# Mutations in a minibinder against a bacterial CheW-like domain-containing protein

The starting design is a helical, 89-residue minibinder that sits across strands and loops of its target, a bacterial CheW-like domain-containing protein.

Target: MTSPVWPYVVFRVEGQRYALHLLQVERVISMVAISTLPKTPPVVAGVINYRGSIVPVLDLRPRFGLRHREFGLTDHLLLVRTTRRMLALPVDEVLGVNEISVDNLLTPSAILPGVGYVTGIVALADGLLFIHDLEALLSMDEERRLAEAMDDTDVHE

Starting design: MTKKEIVVLLYAGLELMENFPELEDEEEKEEFIEELVEEAKKEGVDPELVRKFLEELLEYLEEVREENGGYASHYDFSKFWNKFEKRLQ

Folding the sequences together gives this model.
């Protein structure tokens, strides 16, 4: 029986390579102006208008205890879908699509779960690739705070 | 290294990296590493291998932070992992 392979979008943030299952990625666009949104959790950098929809932008850098960095014109936005909403993820670079065999995926144990937003790691000859869990990017409290902030934006913007 | 050893090292390393910005003194760092070593021991992985890996990772994280003016940016865990793995082979 051959092992399944799945396509992943590979991207870079702060020196690390990450991947998302291709079906979760709606589009990659160039960086655009991000509008601030008051009362959001710190992970939310703001919102953008994508084809008439307001899409929250998540800053992944705080996952590693890093200060917020100004996003530049050479950055990209990875537009992704969770079960709850569309999100925009600023990334330094999109590297392409790679097929990954499930046999090469290293998953965490119950005792050492690592971090919640990483569901797997692929050890490649030239380094590591971290598989993101989009559903874990926001805690339940952060999701609630974001939803409330977006309702206020509809009233004031 | 066995697959179990690789998994334990990588995921313990992620936990150390996640918590590193909040570990400010040497006692906190040592206690956190020993907690991870104990969890790895429960997985059946040699605690001395895990301690060596985490102590080297901590040193790397501190060097990068110092080189970047106190900011915890530009960490390259993949690069660290590759160097560590090659020294074992």
């Amino acid at each position: 029986m051959t092992s399944p392979v799945w396509p992943y979008v590979v991207f870079r943030v702060e020196g690390q390579r990450y991947a998302l299952h291709l079906l979760q990625v709606e589009r990659v666009i160039s960086m655009v102006a991000i509008s601030t949104l008051p009362k959001t959790p710190p992970v939310v950098a703001g919102v953008i208008n994508y084809r008439g929809s307001i899409v929250p932008v998540l800053d992944l850098r705080p996952r590693f205890g890093l200060r917020h960095r100004e996003f530049g014109l050479t950055d990209h936005l990875l537009l992704v879908r969770t079960t709850r909403r569309m999100l925009a993820l600023p990334v330094d670079e999109v590297l392409g699509v790679n097929e990954i065999s499930v046999d090469n995926l290293l998953t965490p144990s119950a005792i050492l779960p690592g971090v919640g937003y990483v569901t797997g790691i692929v050890a490649l000859a030239d380094g590591l690739l971290f598989i993101h869990d989009l559903e874990a990017l926001l805690s339940m409290d952060e999701e609630r705070r974001l939803a409330e902030a977006m309702d206020d934006t509809d009233v004031h913007e | 290294m066995t697959k179990k050893e690789i998994v334990v090292l990588l995921y313990a390393g992620l936990e150390l990296m996640e918590n590193f910005p909040e570990l400010e003194d040497e006692e906190e760092k040592e206690e956190f590493i020993e907690e991870l070593v104990e969890e790895a021991k429960k997985e059946g992985v040699d605690p001395e291998l895990v301690r060596k890996f985490l102590e080297e990772l901590l040193e790397y994280l501190e060097e990068v932070r110092e080189e970047n003016g106190g900011y915890a940016s530009h960490y390259d865990f993949s690069k660290f992992w590759n160097k560590f793995e090659k020294r074992l082979q």

Binder helix 1 follows the target loop from Leu106 to Val118, with helix 2 beside target Ser109, Ile111 and Leu112. Helix 4 covers the target's hydrophobic strand residues Leu128 and Phe130. All structures and outcomes here are computed, and none is confirmed by experiment.

## Arginine in place of Lys3 and Ala72, lysine in place of Glu18, glutamate in place of Tyr71

Following these mutations, the binder is predicted to bind far more weakly than the starting baseline. No reliable placement emerges. In helix 1, Glu18 hydrogen-bonds to target Tyr117, so reversing its charge may be costly, but the other mutations could also contribute.

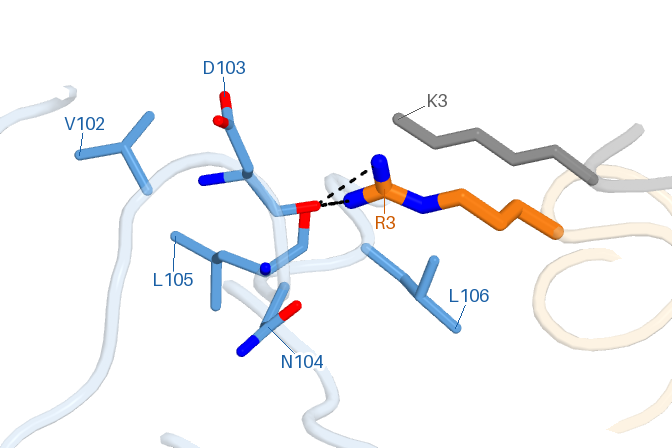
Arginine in place of Lys3 near target Asp103 and Leu106, with the old side chain gray, the new one orange and target residues blue. Each close-up shows one of several predicted models, with close polar atoms joined by dashes; the text follows the consensus of the predictions, so the two can differ.

## Arginine in place of Glu39

For this mutant, predicted affinity rises relative to the baseline. Both side chains reach from helix 2 to target Ile111 and Leu112, but arginine also donates a hydrogen bond to the Ile111 backbone. That bond plausibly outweighs the contacts lost at binder Ala12 and Tyr75. The Arg39 mutant becomes the baseline.

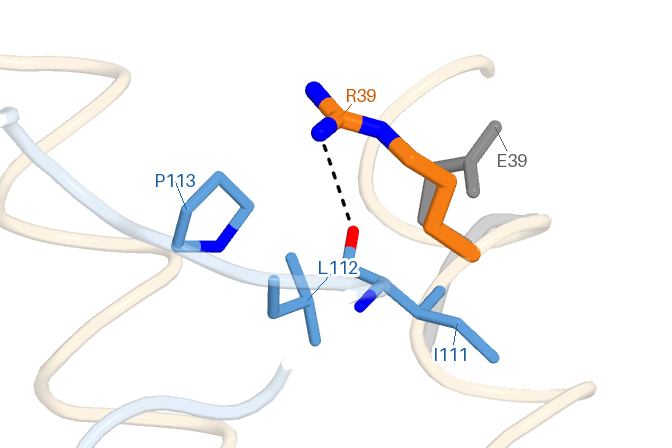
Arginine in place of Glu39, beside target Ile111, Leu112 and Pro113.

## Phenylalanine in place of Tyr11

This helix 1 mutation is predicted to be strongly unfavorable. Tyr11 hydrogen-bonds to the target backbone at Leu106 and Ile121, and phenylalanine lacks its hydroxyl. The binder adopts a different pose in which Phe11 has no lasting contact, suggesting that the hydroxyl helps position this particular design.

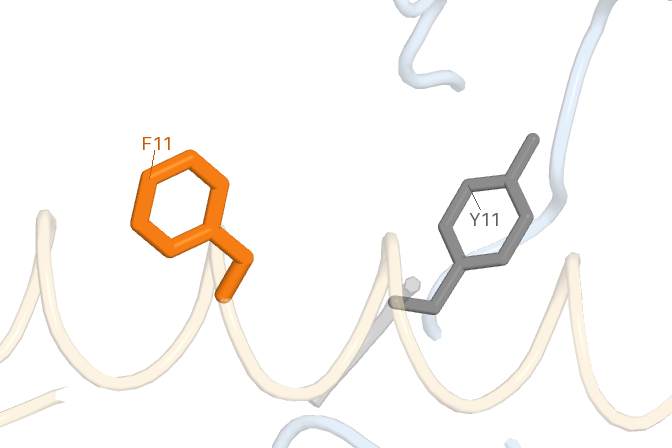
Phenylalanine in place of Tyr11, with the old binder laid onto the new pose and no target residue near enough to draw.

## Isoleucine in place of Val7, arginine in place of Tyr11, asparagine in place of Glu15, histidine in place of Tyr71

With these mutations, the binder is expected to bind far more weakly, and its position is uncertain. Arginine puts a charge where an aromatic ring lies against target Pro108 and Ile121, a likely problem, though its effect is not isolated.

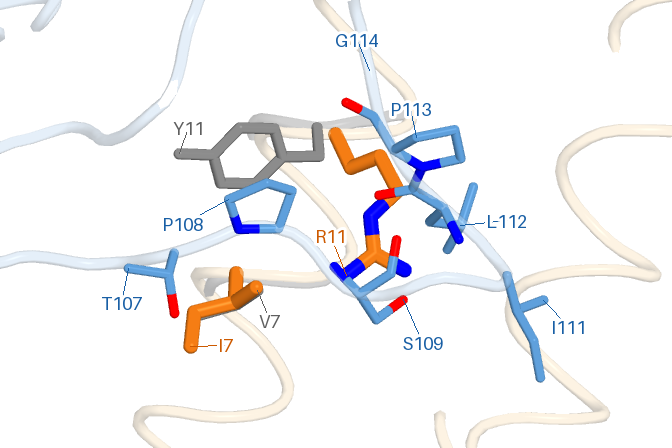
Arginine in place of Tyr11 and isoleucine in place of Val7, overlaid on the baseline pose near target Pro108 and Leu112.

## Phenylalanine in place of Leu10 and Tyr11, tryptophan in place of Leu14, aspartate in place of Glu15

Predicted affinity falls sharply for this helix 1 mutant, which has no dependable pose. In the baseline, Leu10 meets target Ile121 and Leu128, while Leu14 meets target Val115, Val118 and Phe130. Larger rings may crowd these sites, compounding the loss of the Tyr11 hydroxyl.

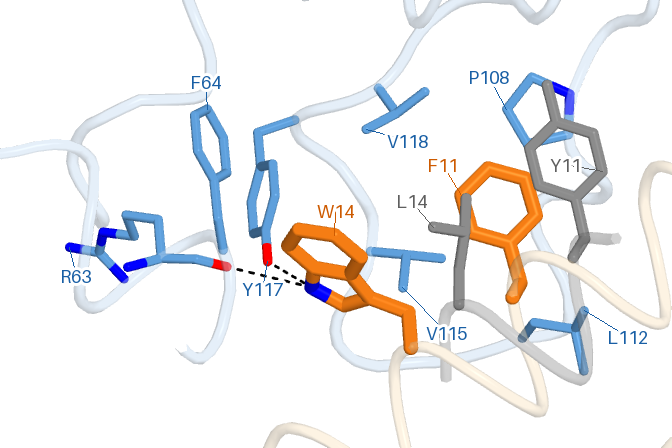
Phenylalanine in place of Tyr11 and tryptophan in place of Leu14, with target Pro108, Val115 and Val118.

## Tryptophan in place of Val8, asparagine in place of Asp76

The pair is computed to be strongly unfavorable, leaving the docking unresolved. Val8 in helix 1 rests against target Leu112, whereas Asp76 in helix 4 only grazes the target, so the bulky tryptophan is the likelier cause.

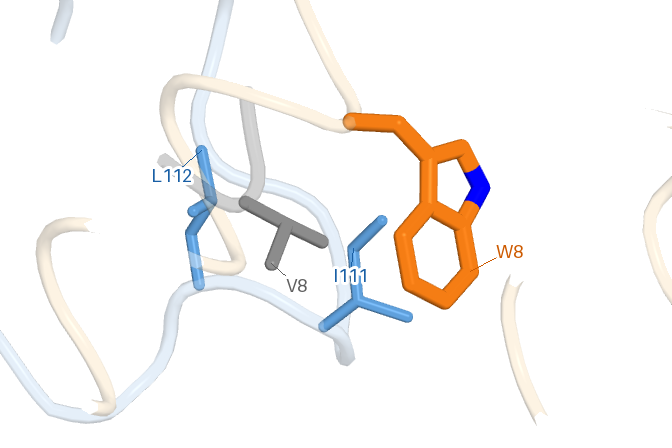
Tryptophan in place of Val8, with target Ile111 and Leu112.

## Leucine in place of Ile6 and Glu18, threonine in place of Phe77, methionine in place of Trp81

Following these mutations, modelled binding is far weaker, with no settled pose. The helix 4 rings of Phe77 and Trp81 both cover target Leu128, and smaller side chains probably cover it less well. Leu18 also cannot keep the side-chain hydrogen bond to target Tyr117.

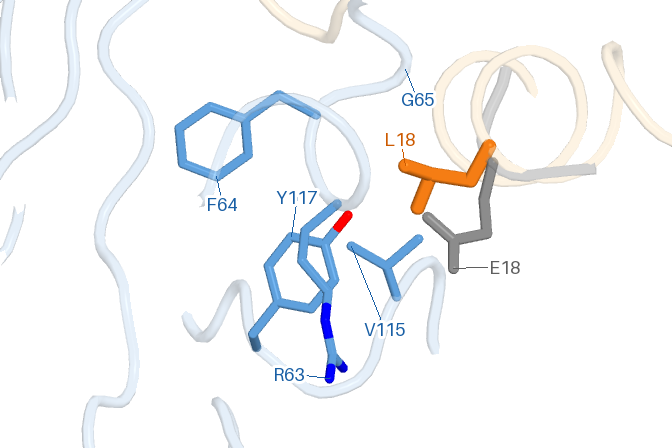
Leucine in place of Glu18, overlaid on the baseline pose near target Val115 and Tyr117.

## Tyrosine in place of Val8, glutamate in place of Ser78

For this mutant, predicted affinity falls. Tyr8 still touches target Leu112, and Glu78 in helix 4 adds a hydrogen bond to target Gln16. However, binder Tyr11 and Glu43 lose their hydrogen bonds to target Ile121 and Ser109, respectively, which may outweigh the gains.

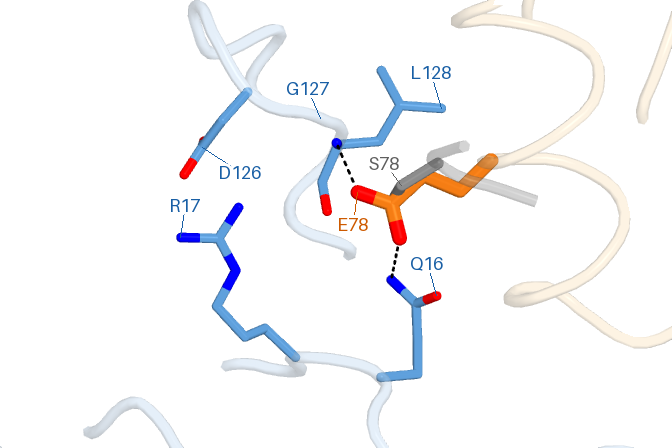
Glutamate in place of Ser78, with target Gln16, Gly127 and Leu128.

## Tryptophan in place of Arg39 and Ser78, tyrosine in place of Ser73 and Asn82

These mutations are predicted to be highly unfavorable, and no clear binding mode remains. They remove the arginine that bonds to the backbone of target Ile111. They also put a large ring where Ser78 fits against target Gly127 and Leu128, possibly causing a clash.

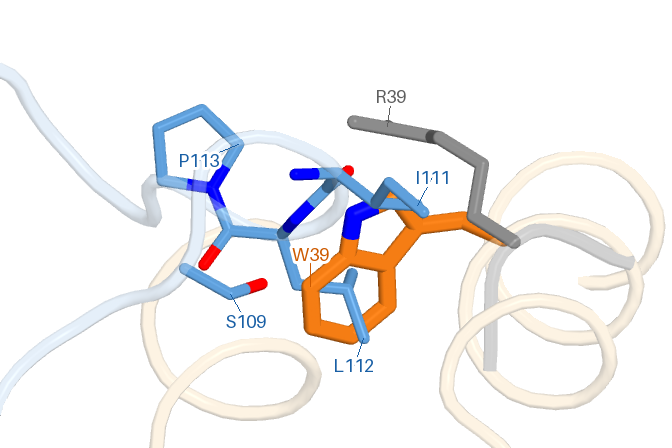
Tryptophan in place of Arg39, overlaid on the baseline pose near target Ile111 and Leu112.

## Aspartate in place of Tyr11, threonine in place of Ala12

After these helix 1 mutations, the binder is expected to bind much more weakly and cannot be placed reliably. Ala12 hardly reaches the target, so the more plausible cause is a short, charged aspartate replacing the ring against target Leu106 and Ile121.

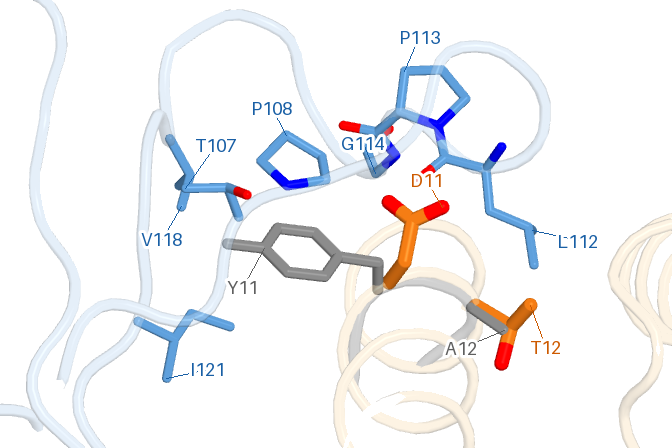
Aspartate in place of Tyr11 and threonine in place of Ala12, overlaid on the baseline pose near target Pro108, Leu112 and Ile121.

## Tyrosine in place of Leu14, aspartate in place of Glu15, proline in place of Glu18, glycine in place of Tyr75

Computed affinity drops steeply for this mutant, and its pose is uncertain. Proline and glycine may destabilize helices 1 and 4, while Tyr14 brings bulk and a hydroxyl to a hydrophobic site.

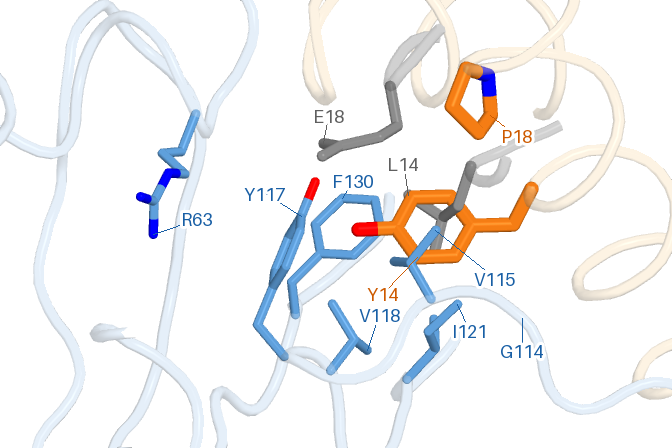
Tyrosine in place of Leu14 and proline in place of Glu18, with target Val115, Tyr117 and Phe130.

## Phenylalanine in place of Lys3 and Tyr11, leucine in place of Glu15, arginine in place of Glu18

This helix 1 set is predicted to be very unfavorable and yields no trustworthy pose. Removing both the Tyr11 hydroxyl and the Glu18 carboxylate may cost the helix the hydrogen bonds that align it on the target.

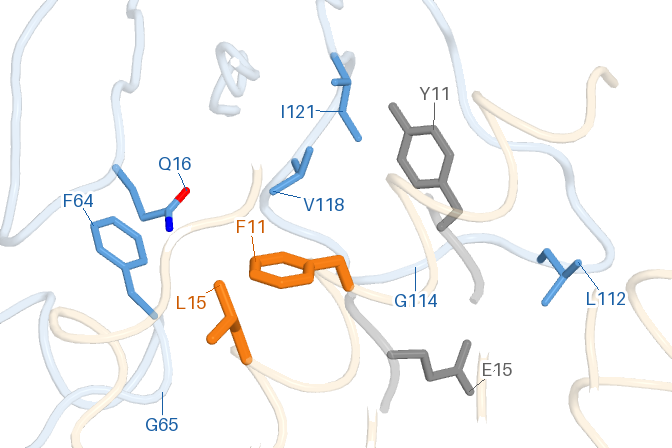
Phenylalanine in place of Tyr11 and leucine in place of Glu15, overlaid on the baseline pose near target Gly114 and Ile121.

## Glutamine in place of Leu10, tyrosine in place of Phe77

Following these mutations, predicted binding is far weaker, with no well-defined complex. Leu10 in helix 1 and Phe77 in helix 4 converge on target Leu128. Both replacements add polar groups, which are probably costly to bury there.

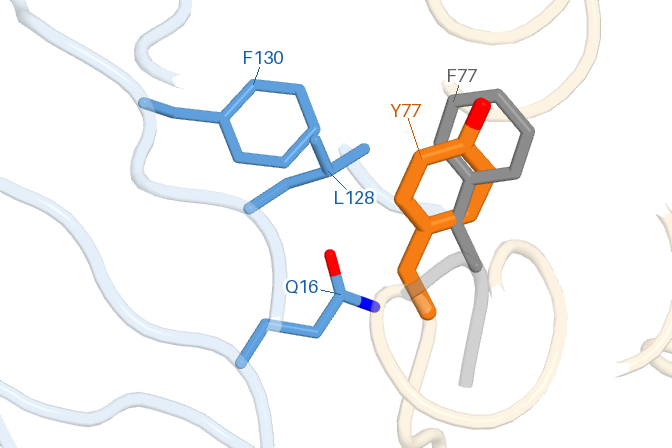
Tyrosine in place of Phe77, with target Gln16, Leu128 and Phe130.

## Aspartate in place of Glu15, methionine in place of His74

For this mutant, predicted affinity rises. His74 in helix 4 only brushes target Glu14, whereas flexible, nonpolar methionine lies against target Tyr18 and Phe130. The shorter Asp15 largely withdraws from target Gly114, and binder Arg39 loses its hydrogen bond. Methionine therefore seems the likelier contributor, although it is not tested alone. Both mutations join the baseline.

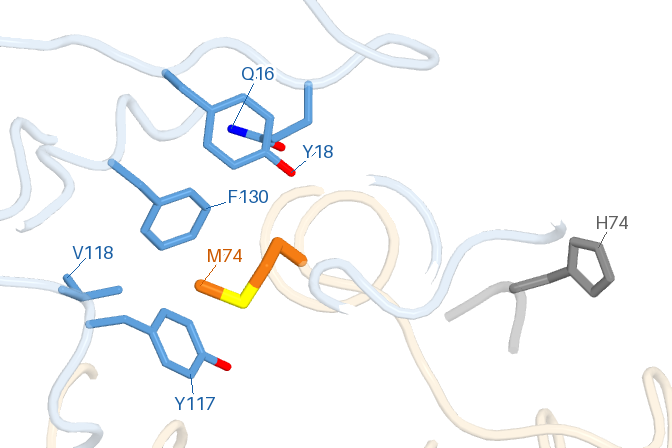
Methionine in place of His74 near target Tyr18 and Phe130, with the old binder laid onto the new pose.

## Phenylalanine in place of Tyr11, glutamine in place of Tyr75, threonine in place of Ser78, glutamate in place of Leu88

Together these mutations are predicted to be favorable, and all enter the baseline. Phe11 gives up tyrosine's hydrogen bonds but stays in its site and adds contact with target Gly120. In helix 4, Thr78 trades a hydrogen bond to the backbone of target Leu128 for one to target Gln16 and also meets target Gly127. Gln75 still touches target Gly15, while Glu88 makes no persistent contact.

Phenylalanine alone shifts the pose of an earlier baseline. Here a better-seated helix 4 may make the hydroxyl dispensable, but no mutant isolates that effect.

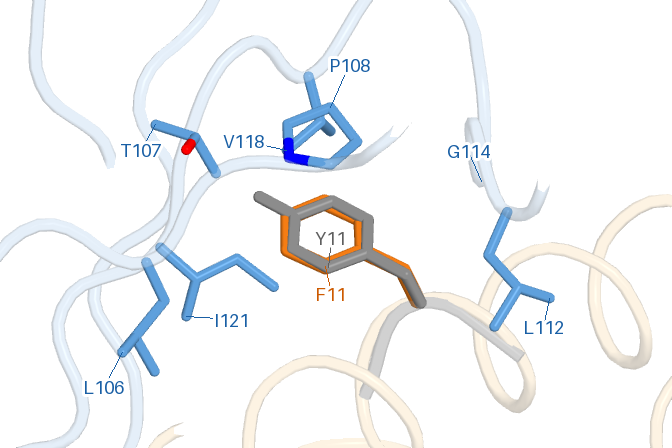
Phenylalanine in place of Tyr11, among target Leu106, Pro108, Gly114 and Ile121.

## Tyrosine in place of Glu43

Following this helix 2 mutation, the binder is predicted to bind more weakly. Tyrosine keeps the hydrogen bond to target Ser109 and adds packing against target Ile111 and Leu112, so the contacts do not explain the decline. Glu43 stays.

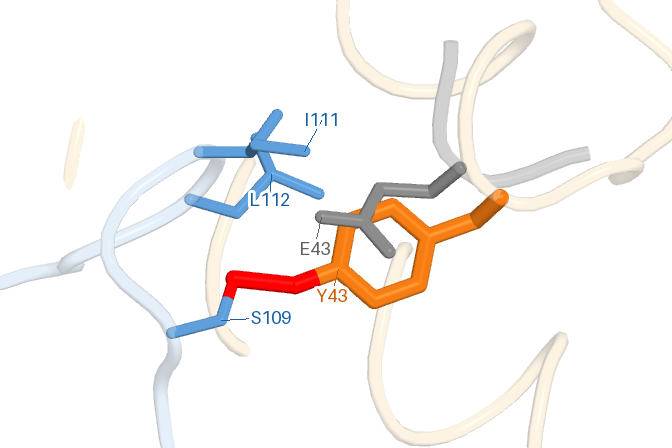
Tyrosine in place of Glu43, with target Ser109, Ile111 and Leu112.

## Tyrosine in place of Glu43, serine in place of Thr78

For this pair, predicted affinity falls far below the baseline. Ser78 hydrogen-bonds to target Gln16 and Leu128 but loses contact with target Gly127, and binder Glu18 loses its bond to target Tyr117. The drop exceeds that of Tyr43 alone, suggesting that threonine's methyl group helps seat helix 4.

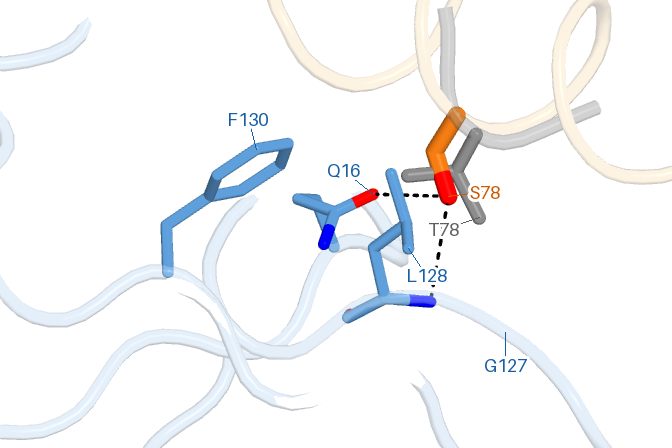
Serine in place of Thr78, with target Gln16, Gly127 and Leu128.

## The final design and what the target wants

The best design carries Phe11, Asp15, Arg39, Met74, Gln75, Thr78 and Glu88. It is predicted to bind far better than the start, with a confidently modelled interface.

Final design: MTKKEIVVLLFAGLDLMENFPELEDEEEKEEFIEELVERAKKEGVDPELVRKFLEELLEYLEEVREENGGYASMQDFTKFWNKFEKREQ

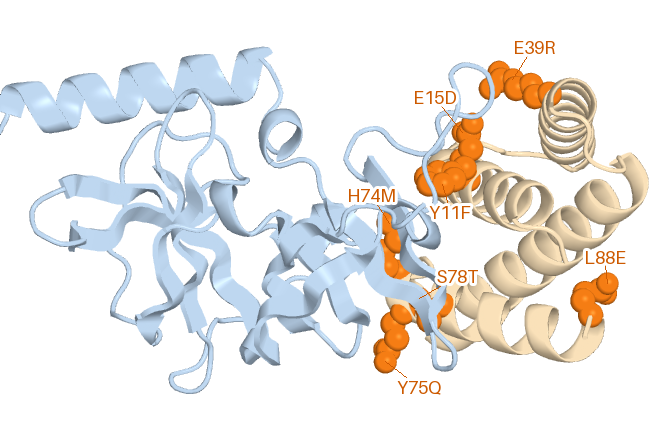
The final complex, with the target pale blue, the binder pale orange and side chains that differ from the start as orange spheres.

The predictions favor a hydrophobic center: binder Leu10, Leu14, Phe77 and Trp81 over target Val115, Ile121, Leu128 and Phe130, extended by binder Met74 toward target Tyr18. Binder position 11 suits an aromatic ring, with phenylalanine favored only alongside the helix 4 mutations. Around this center, they favor binder Arg39 against target Ile111 and Leu112, and hydrogen bonds from binder Glu18, Glu43 and Thr78 to target Tyr117, Ser109 and Gln16, respectively.

They disfavor tyrosine at binder position 43. Less certainly, because the mutations come in groups, they also argue against charge at position 11, polar groups at 10 and 77, bulky rings at 8, 14 and 78, and helix-breaking residues along the interface.